Designing a minibinder against a CMP/dCMP-type deaminase domain-containing protein

The target was a CMP/dCMP-type deaminase domain-containing protein.

Target sequence: MSQSHENHIKHLKQTVKVANRAMSMGRHPFGAILVGPENQILAEQGNINTLNHAENTLCRVAYTNYSTDYLKQCTLYTSFEPCCMCAGSCYWAGIGTVVYGMSEKRLLELTGSNDENPTMSLPCRDVFAAGQREVQVYGPFPELEDEIVKDHLEFWKH

Starting minibinder sequence: HLTEDDKQRIRNSIERELESYKFQVENGMSPDRLIEVYAKDFKGYNPDVKASEEEIEAFIREILEQ

All structures and binding outcomes here were computed, and would need experiments to confirm them.

The first mutant carried Q24K, in the binder's first helix, and was disfavored by the calculation relative to the starting sequence. Q24 had hydrogen-bonded to the backbone of target P140 and rested against target F141. Lysine replaces a neutral amide with a longer, charged side chain, which may have suited that backbone less well. The model found no reliable placement for the mutant, so the starting design remained the parent sequence.

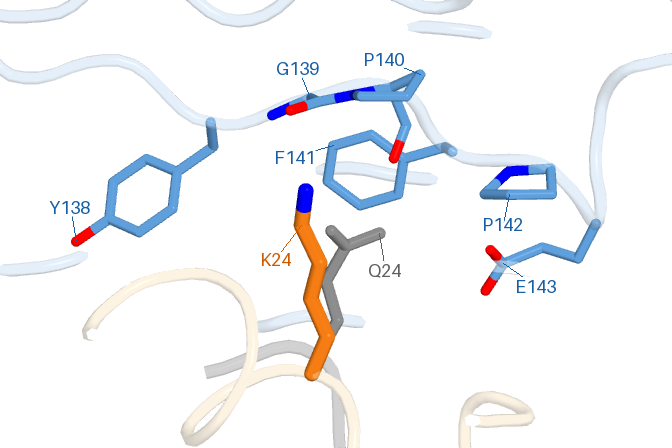
Q24K overlaid on the parent pose, with the old side chain in gray, the new one in orange and target residues Y138 through E143 in blue. In every panel, a dashed line is a polar contact in that particular model; the discussion ignores those that don't recur across predictions.

N27T, near the end of the same helix, underperformed in silico. N27 had leaned against target H5, and after the swap the binder's position was uncertain. Threonine branches close to the backbone, so it may have fitted the helix end poorly or failed to reach the histidine.

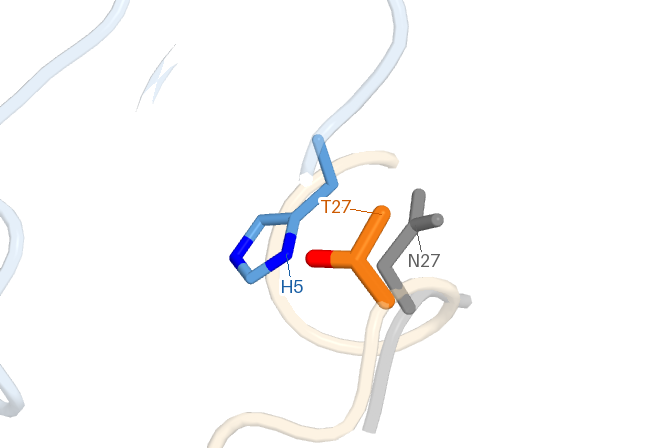
N27T overlaid on the parent pose, beside target H5.

Pairing E19K in the first helix with K40Q in the second made the binder less likely to bind, by the model. E19 had hydrogen-bonded to target Q136, while K40 had formed a salt bridge with target E109, close to the like charge of target R106. A neutral glutamine would ease that repulsion but give up the bridge. No dependable complex emerged, and neither swap could be blamed individually.

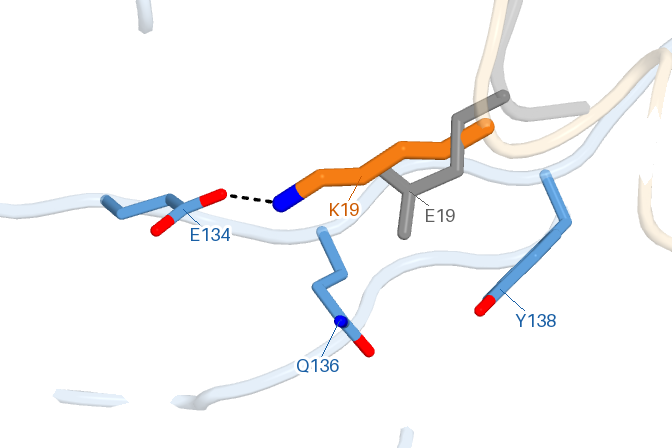
E19K with target E134, Q136 and Y138.

Y38L, in the second helix, was computed to be unfavorable. The tyrosine had lain against target P140, a common pairing of an aromatic ring with proline. The smaller leucine may have left a gap there or altered the packing between the binder's own helices, though the mutant's pose was too uncertain to tell.

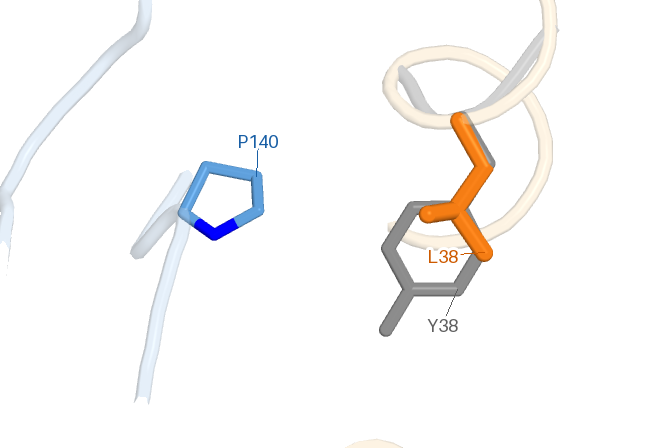
Y38L superimposed on the parent pose, next to target P140.

The swap Y45F, farther along the second helix, was disfavored by the calculation. Y45 had nestled among target K105, S121, L122 and P123 and hydrogen-bonded to target E81. Phenylalanine keeps the ring and lacks only the hydroxyl, yet the mutant could not be placed with confidence. That suggested the bond to E81 was an important part of the tyrosine's contribution.

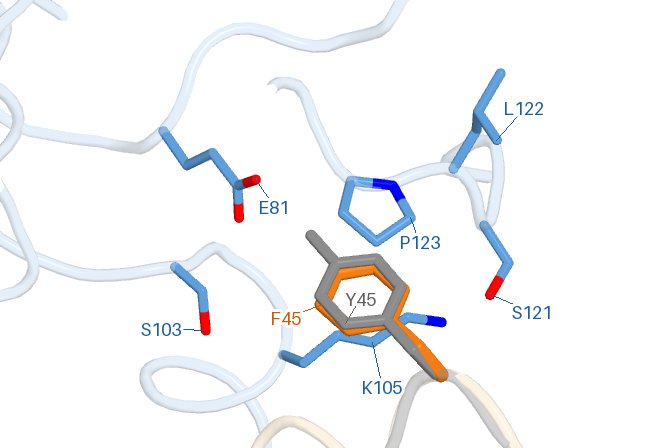
Y45F overlaid on the parent pose, among target E81, K105, S121, L122 and P123.

With E17W in the first helix, the mutant outperformed the parent sequence in silico. E17 had formed a salt bridge with target R125. Tryptophan gave up that charge pairing but still lay against the arginine, and its broad ring may have offered a better surface for the flat guanidinium group. Elsewhere, binder Y38 lost its steady contact with target P140, suggesting that this contact was dispensable. The E17W mutant became the parent sequence.

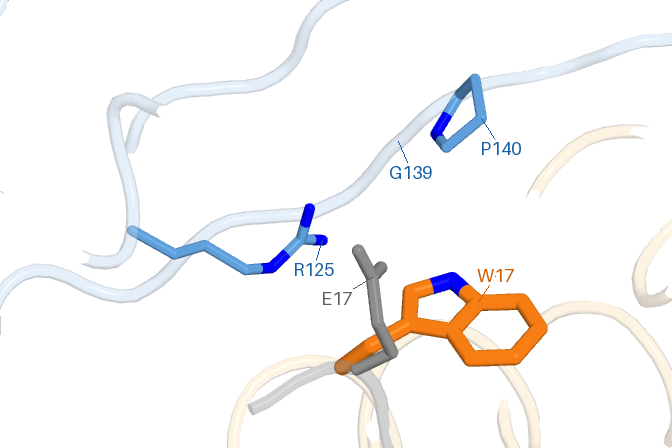
E17W with target R125, G139 and P140.

The next mutant combined I10V in the first helix, M29E in the following loop and E53D in the third helix, and was favored by the calculation. M29 had touched target P142 and E143. E29 instead hydrogen-bonded to target H5, while staying against E143 despite their shared charge. Binder E53 had sat near the negative target E109, whereas the shorter D53 made no lasting contact, and neither did either residue at position 10. Binder W17 also gained a hydrogen bond to the backbone of target G139. The new bonds or reduced repulsion at E109 could have helped, but no swap was tested alone. All three entered the parent sequence.

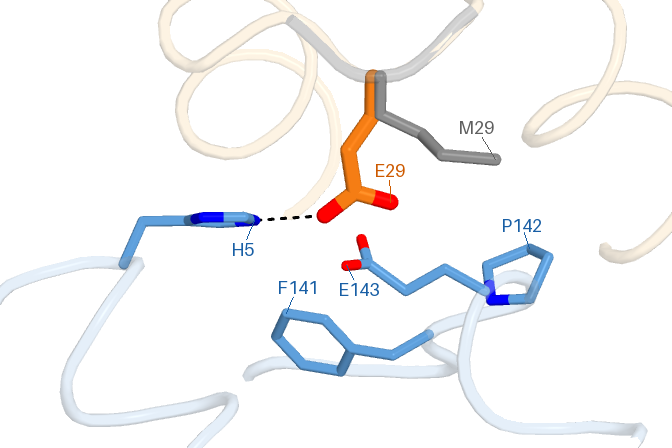
M29E with target H5, F141, P142 and E143.

F23D in the first helix, together with the reversion E29M and Y45F, was computed to be strongly unfavorable. F23 had been packed against target H5, H8 and Y138, a cluster of rings that a small, charged aspartate would probably cover poorly. The other swaps removed the groups that hydrogen-bonded to target H5 and E81. No credible pose remained, and only Y45F had been tried separately.

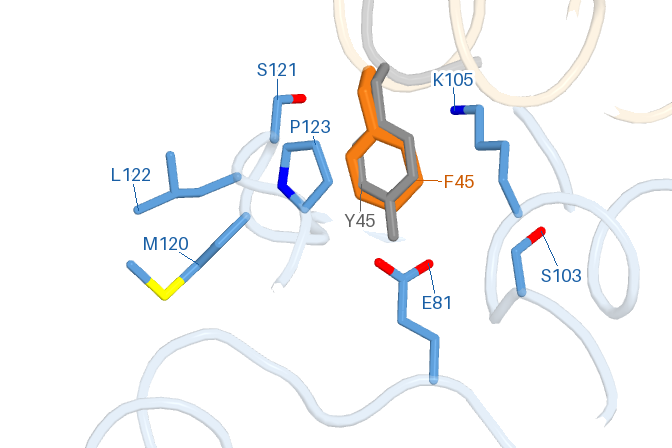
Y45F with nearby target residues, including E81, K105 and M120 through P123.

A mutant carrying R16S in the first helix and K40I and D41G in the second was far less likely to bind, by the model. R16 had made a backbone hydrogen bond with target R125 and a salt bridge with target D126. K40 had paired with target E109, and D41 had hydrogen-bonded to target S103. The binder now adopted a different pose, in which its S16 bonded to target N65, its I40 met target Q40, and its G41 grazed target I41, L42 and Y66. Losing those polar anchors together probably undermined the original site.

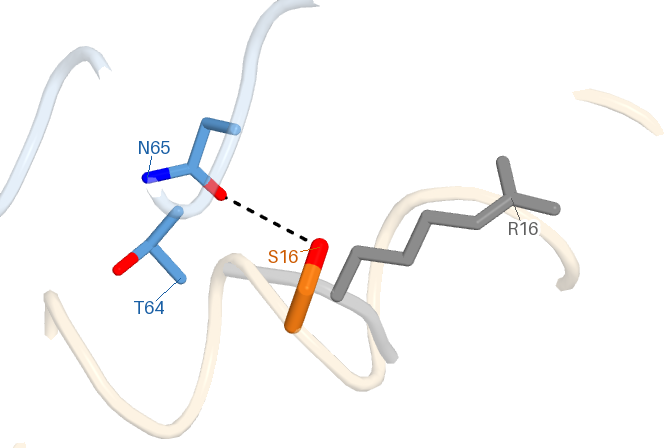
R16S near target T64 and N65, with the parent binder overlaid on the mutant's pose.

E19Q and K40R, made together, were computed to be favorable. Q19 kept the hydrogen bonds that E19 had been making to target Q136 and Y138, and added packing against Y138. R40 preserved the salt bridge to target E109, still near the positive target R106. A neutral amide may have settled more easily against the tyrosine ring, or arginine may have paired better with the glutamate. Both swaps were carried into the parent sequence.

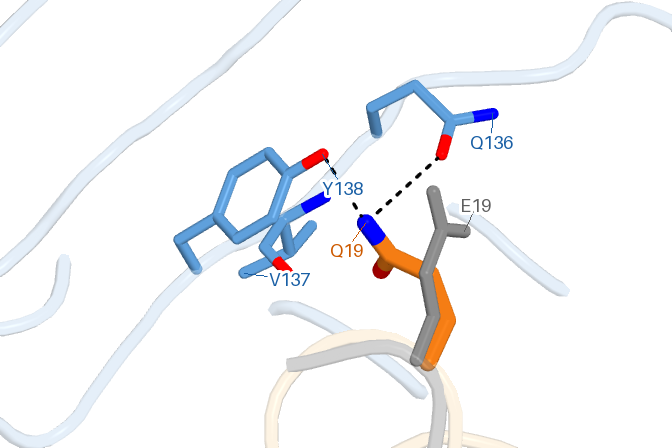
E19Q with target Q136, V137 and Y138.

The combination of F23W, Q24M and E29W underperformed by a wide margin in silico. F23 had fitted against target H5, H8 and Y138, with binder E29 also engaging H5, so a pair of tryptophans may have crowded that patch. Methionine, meanwhile, lacks the amide that suited Q24 to the backbone of target P140. The model offered no trustworthy arrangement to distinguish these explanations.

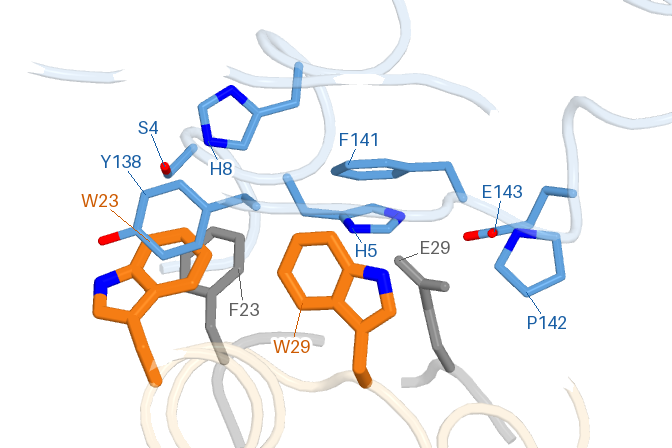
F23W and E29W with nearby target residues, including H5, H8, Y138 and E143.

W17M with Y45F was heavily disfavored by the calculation. Methionine could supply neither the ring that W17 had laid against target R125 nor the ring NH suited to bonding with the backbone of target G139. Phenylalanine again removed the hydroxyl that had reached target E81. Both losses plausibly contributed, and the binder had no well-defined position.

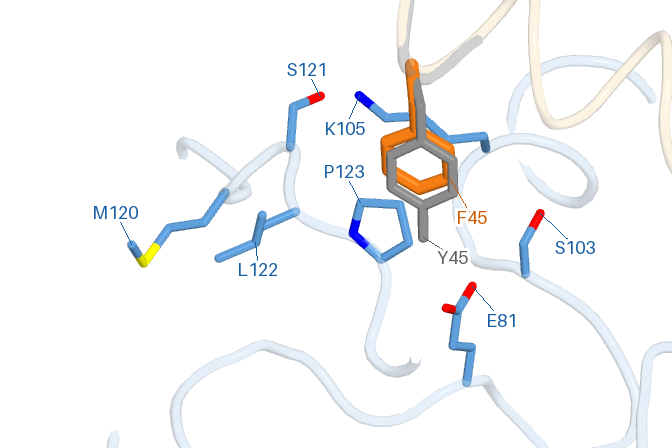
Y45F superimposed on the parent pose, near target E81, S103, K105 and M120 through P123.

On its own, Y45L left the binder much less likely to bind, by the model. Leucine is hydrophobic, but it could not hydrogen-bond to target E81 or present a flat ring to target K105, S121, L122 and P123. The complex became uncertain, as it had with phenylalanine. Together, these swaps suggested that a greasy side chain was not enough here.

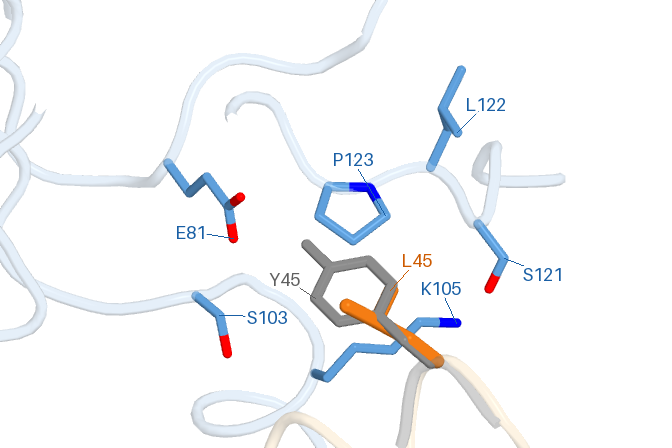
Y45L overlaid on the parent pose, among target E81, K105, S121, L122 and P123.

R16D, joined by R33A and L34E in the second helix, was computed to be highly unfavorable. Aspartate put a negative charge where R16 had paired with target D126, probably turning attraction into repulsion. Alanine could not maintain R33's salt bridge to target E145, and glutamate introduced a charge where L34 had rested on target P142. Any of these could explain why no convincing pose was found.

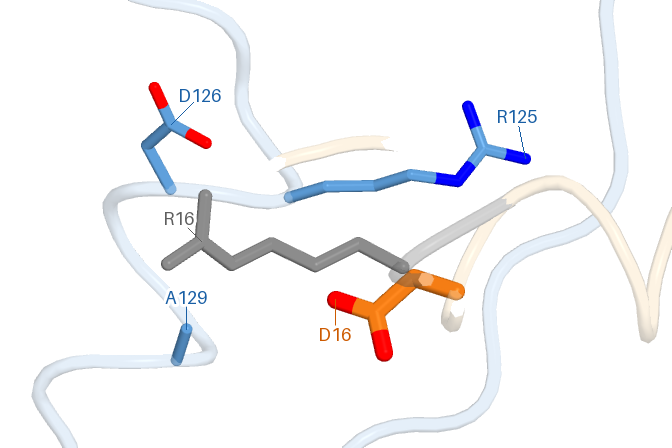
R16D overlaid on the parent pose, beside target R125, D126 and A129.

The mutant with N27S and Y38E greatly underperformed the parent sequence in silico. N27 had contacted target H5, while Y38 by then only brushed target R125 and P140. Those modest contacts did not readily explain so large a drop, and the mutant had no reliable pose. One possibility was that Y38 helped support the binder's own fold.

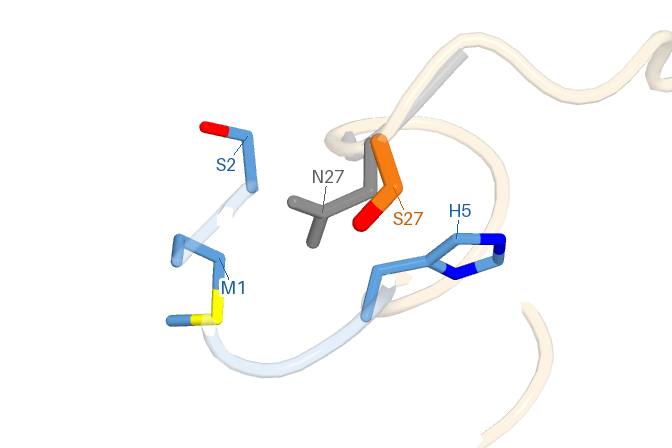
N27S with target M1, S2 and H5.

Introducing R16M, R40Y and D41E gave a mutant that the calculation strongly disfavored. The arginines had formed salt bridges with target D126 and E109, which uncharged methionine and tyrosine could not reproduce. Glutamate kept the charge of D41, but its extra length may have spoiled the hydrogen bond to target S103. The binder's placement was unresolved, as was each swap's share of the effect.

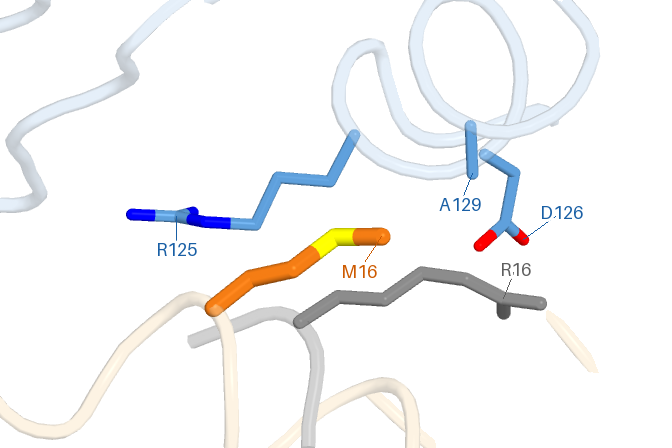
R16M with target R125, D126 and A129.

E29D combined with R33M was far less likely to bind than the parent sequence, by the model. The shorter aspartate may have fallen short of target H5, which E29 had hydrogen-bonded. Methionine might have retained R33's packing against target P142 and eased repulsion from target R106, but it could not form the salt bridge to target E145. No dependable complex was predicted, and the swaps were dropped.

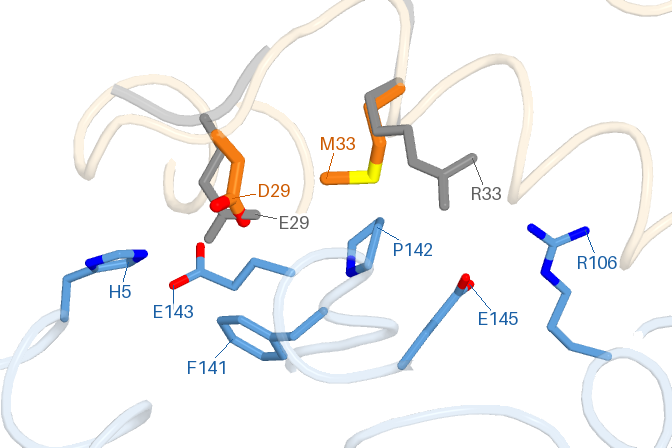
E29D and R33M overlaid on the parent pose, near target H5, R106, P142, E143 and E145.

The best design overall was the parent sequence carrying I10V, E17W, E19Q, M29E, K40R and E53D. The calculation strongly favored it over the starting sequence, and its interface was predicted with confidence.

Final minibinder sequence: HLTEDDKQRVRNSIERWLQSYKFQVENGESPDRLIEVYARDFKGYNPDVKASDEEIEAFIREILEQ

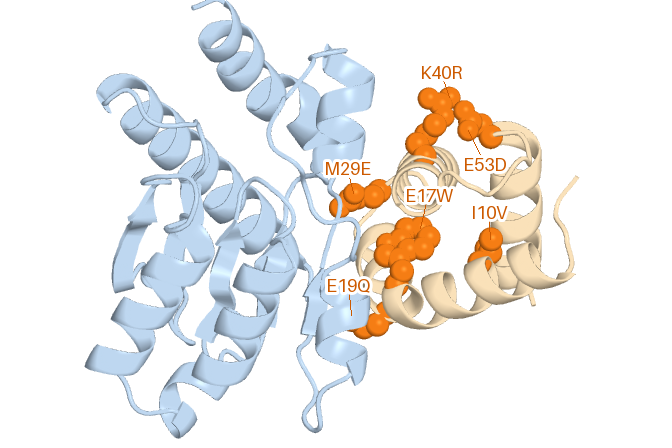
The final complex, with the target in pale blue, the binder in pale orange and side chains that differ from the start as orange spheres.

Against this target, the predictions favored aromatic side chains supported by well-matched polar ones. In the binder's first helix, that meant tryptophan at 17, against target R125 and bonded to the G139 backbone, and phenylalanine at 23, against target H5, H8 and Y138. In the second helix, it meant tyrosine at 45, with its hydroxyl reaching target E81. Single swaps supported the choices at 17 and 45, and also argued for keeping binder Q24, N27 and Y38.

Around those rings, the preferred binder used Q19, S20 and Q24 to hydrogen-bond along the target stretch from Q136 to P140, and the hydrophobic L34 and V37 to cover target P142. Arginines at binder positions 16, 33 and 40 paired with target D126, E145 and E109, respectively, while binder E29 and D41 bonded to target H5 and S103. Apart from Q24, these assignments rested on modelled contacts or combined swaps, as did F23, and so were less certain.

The predictions argued against stripping the hydroxyl or ring from binder position 45. They also disfavored combinations that removed its neighbours' salt bridges in the second helix or the one at position 16, put acids at the hydrophobic positions 23 and 34, or added bulk beside target H5. The exception on salt bridges was binder position 17, where giving one up for a tryptophan ring was computed to be favorable.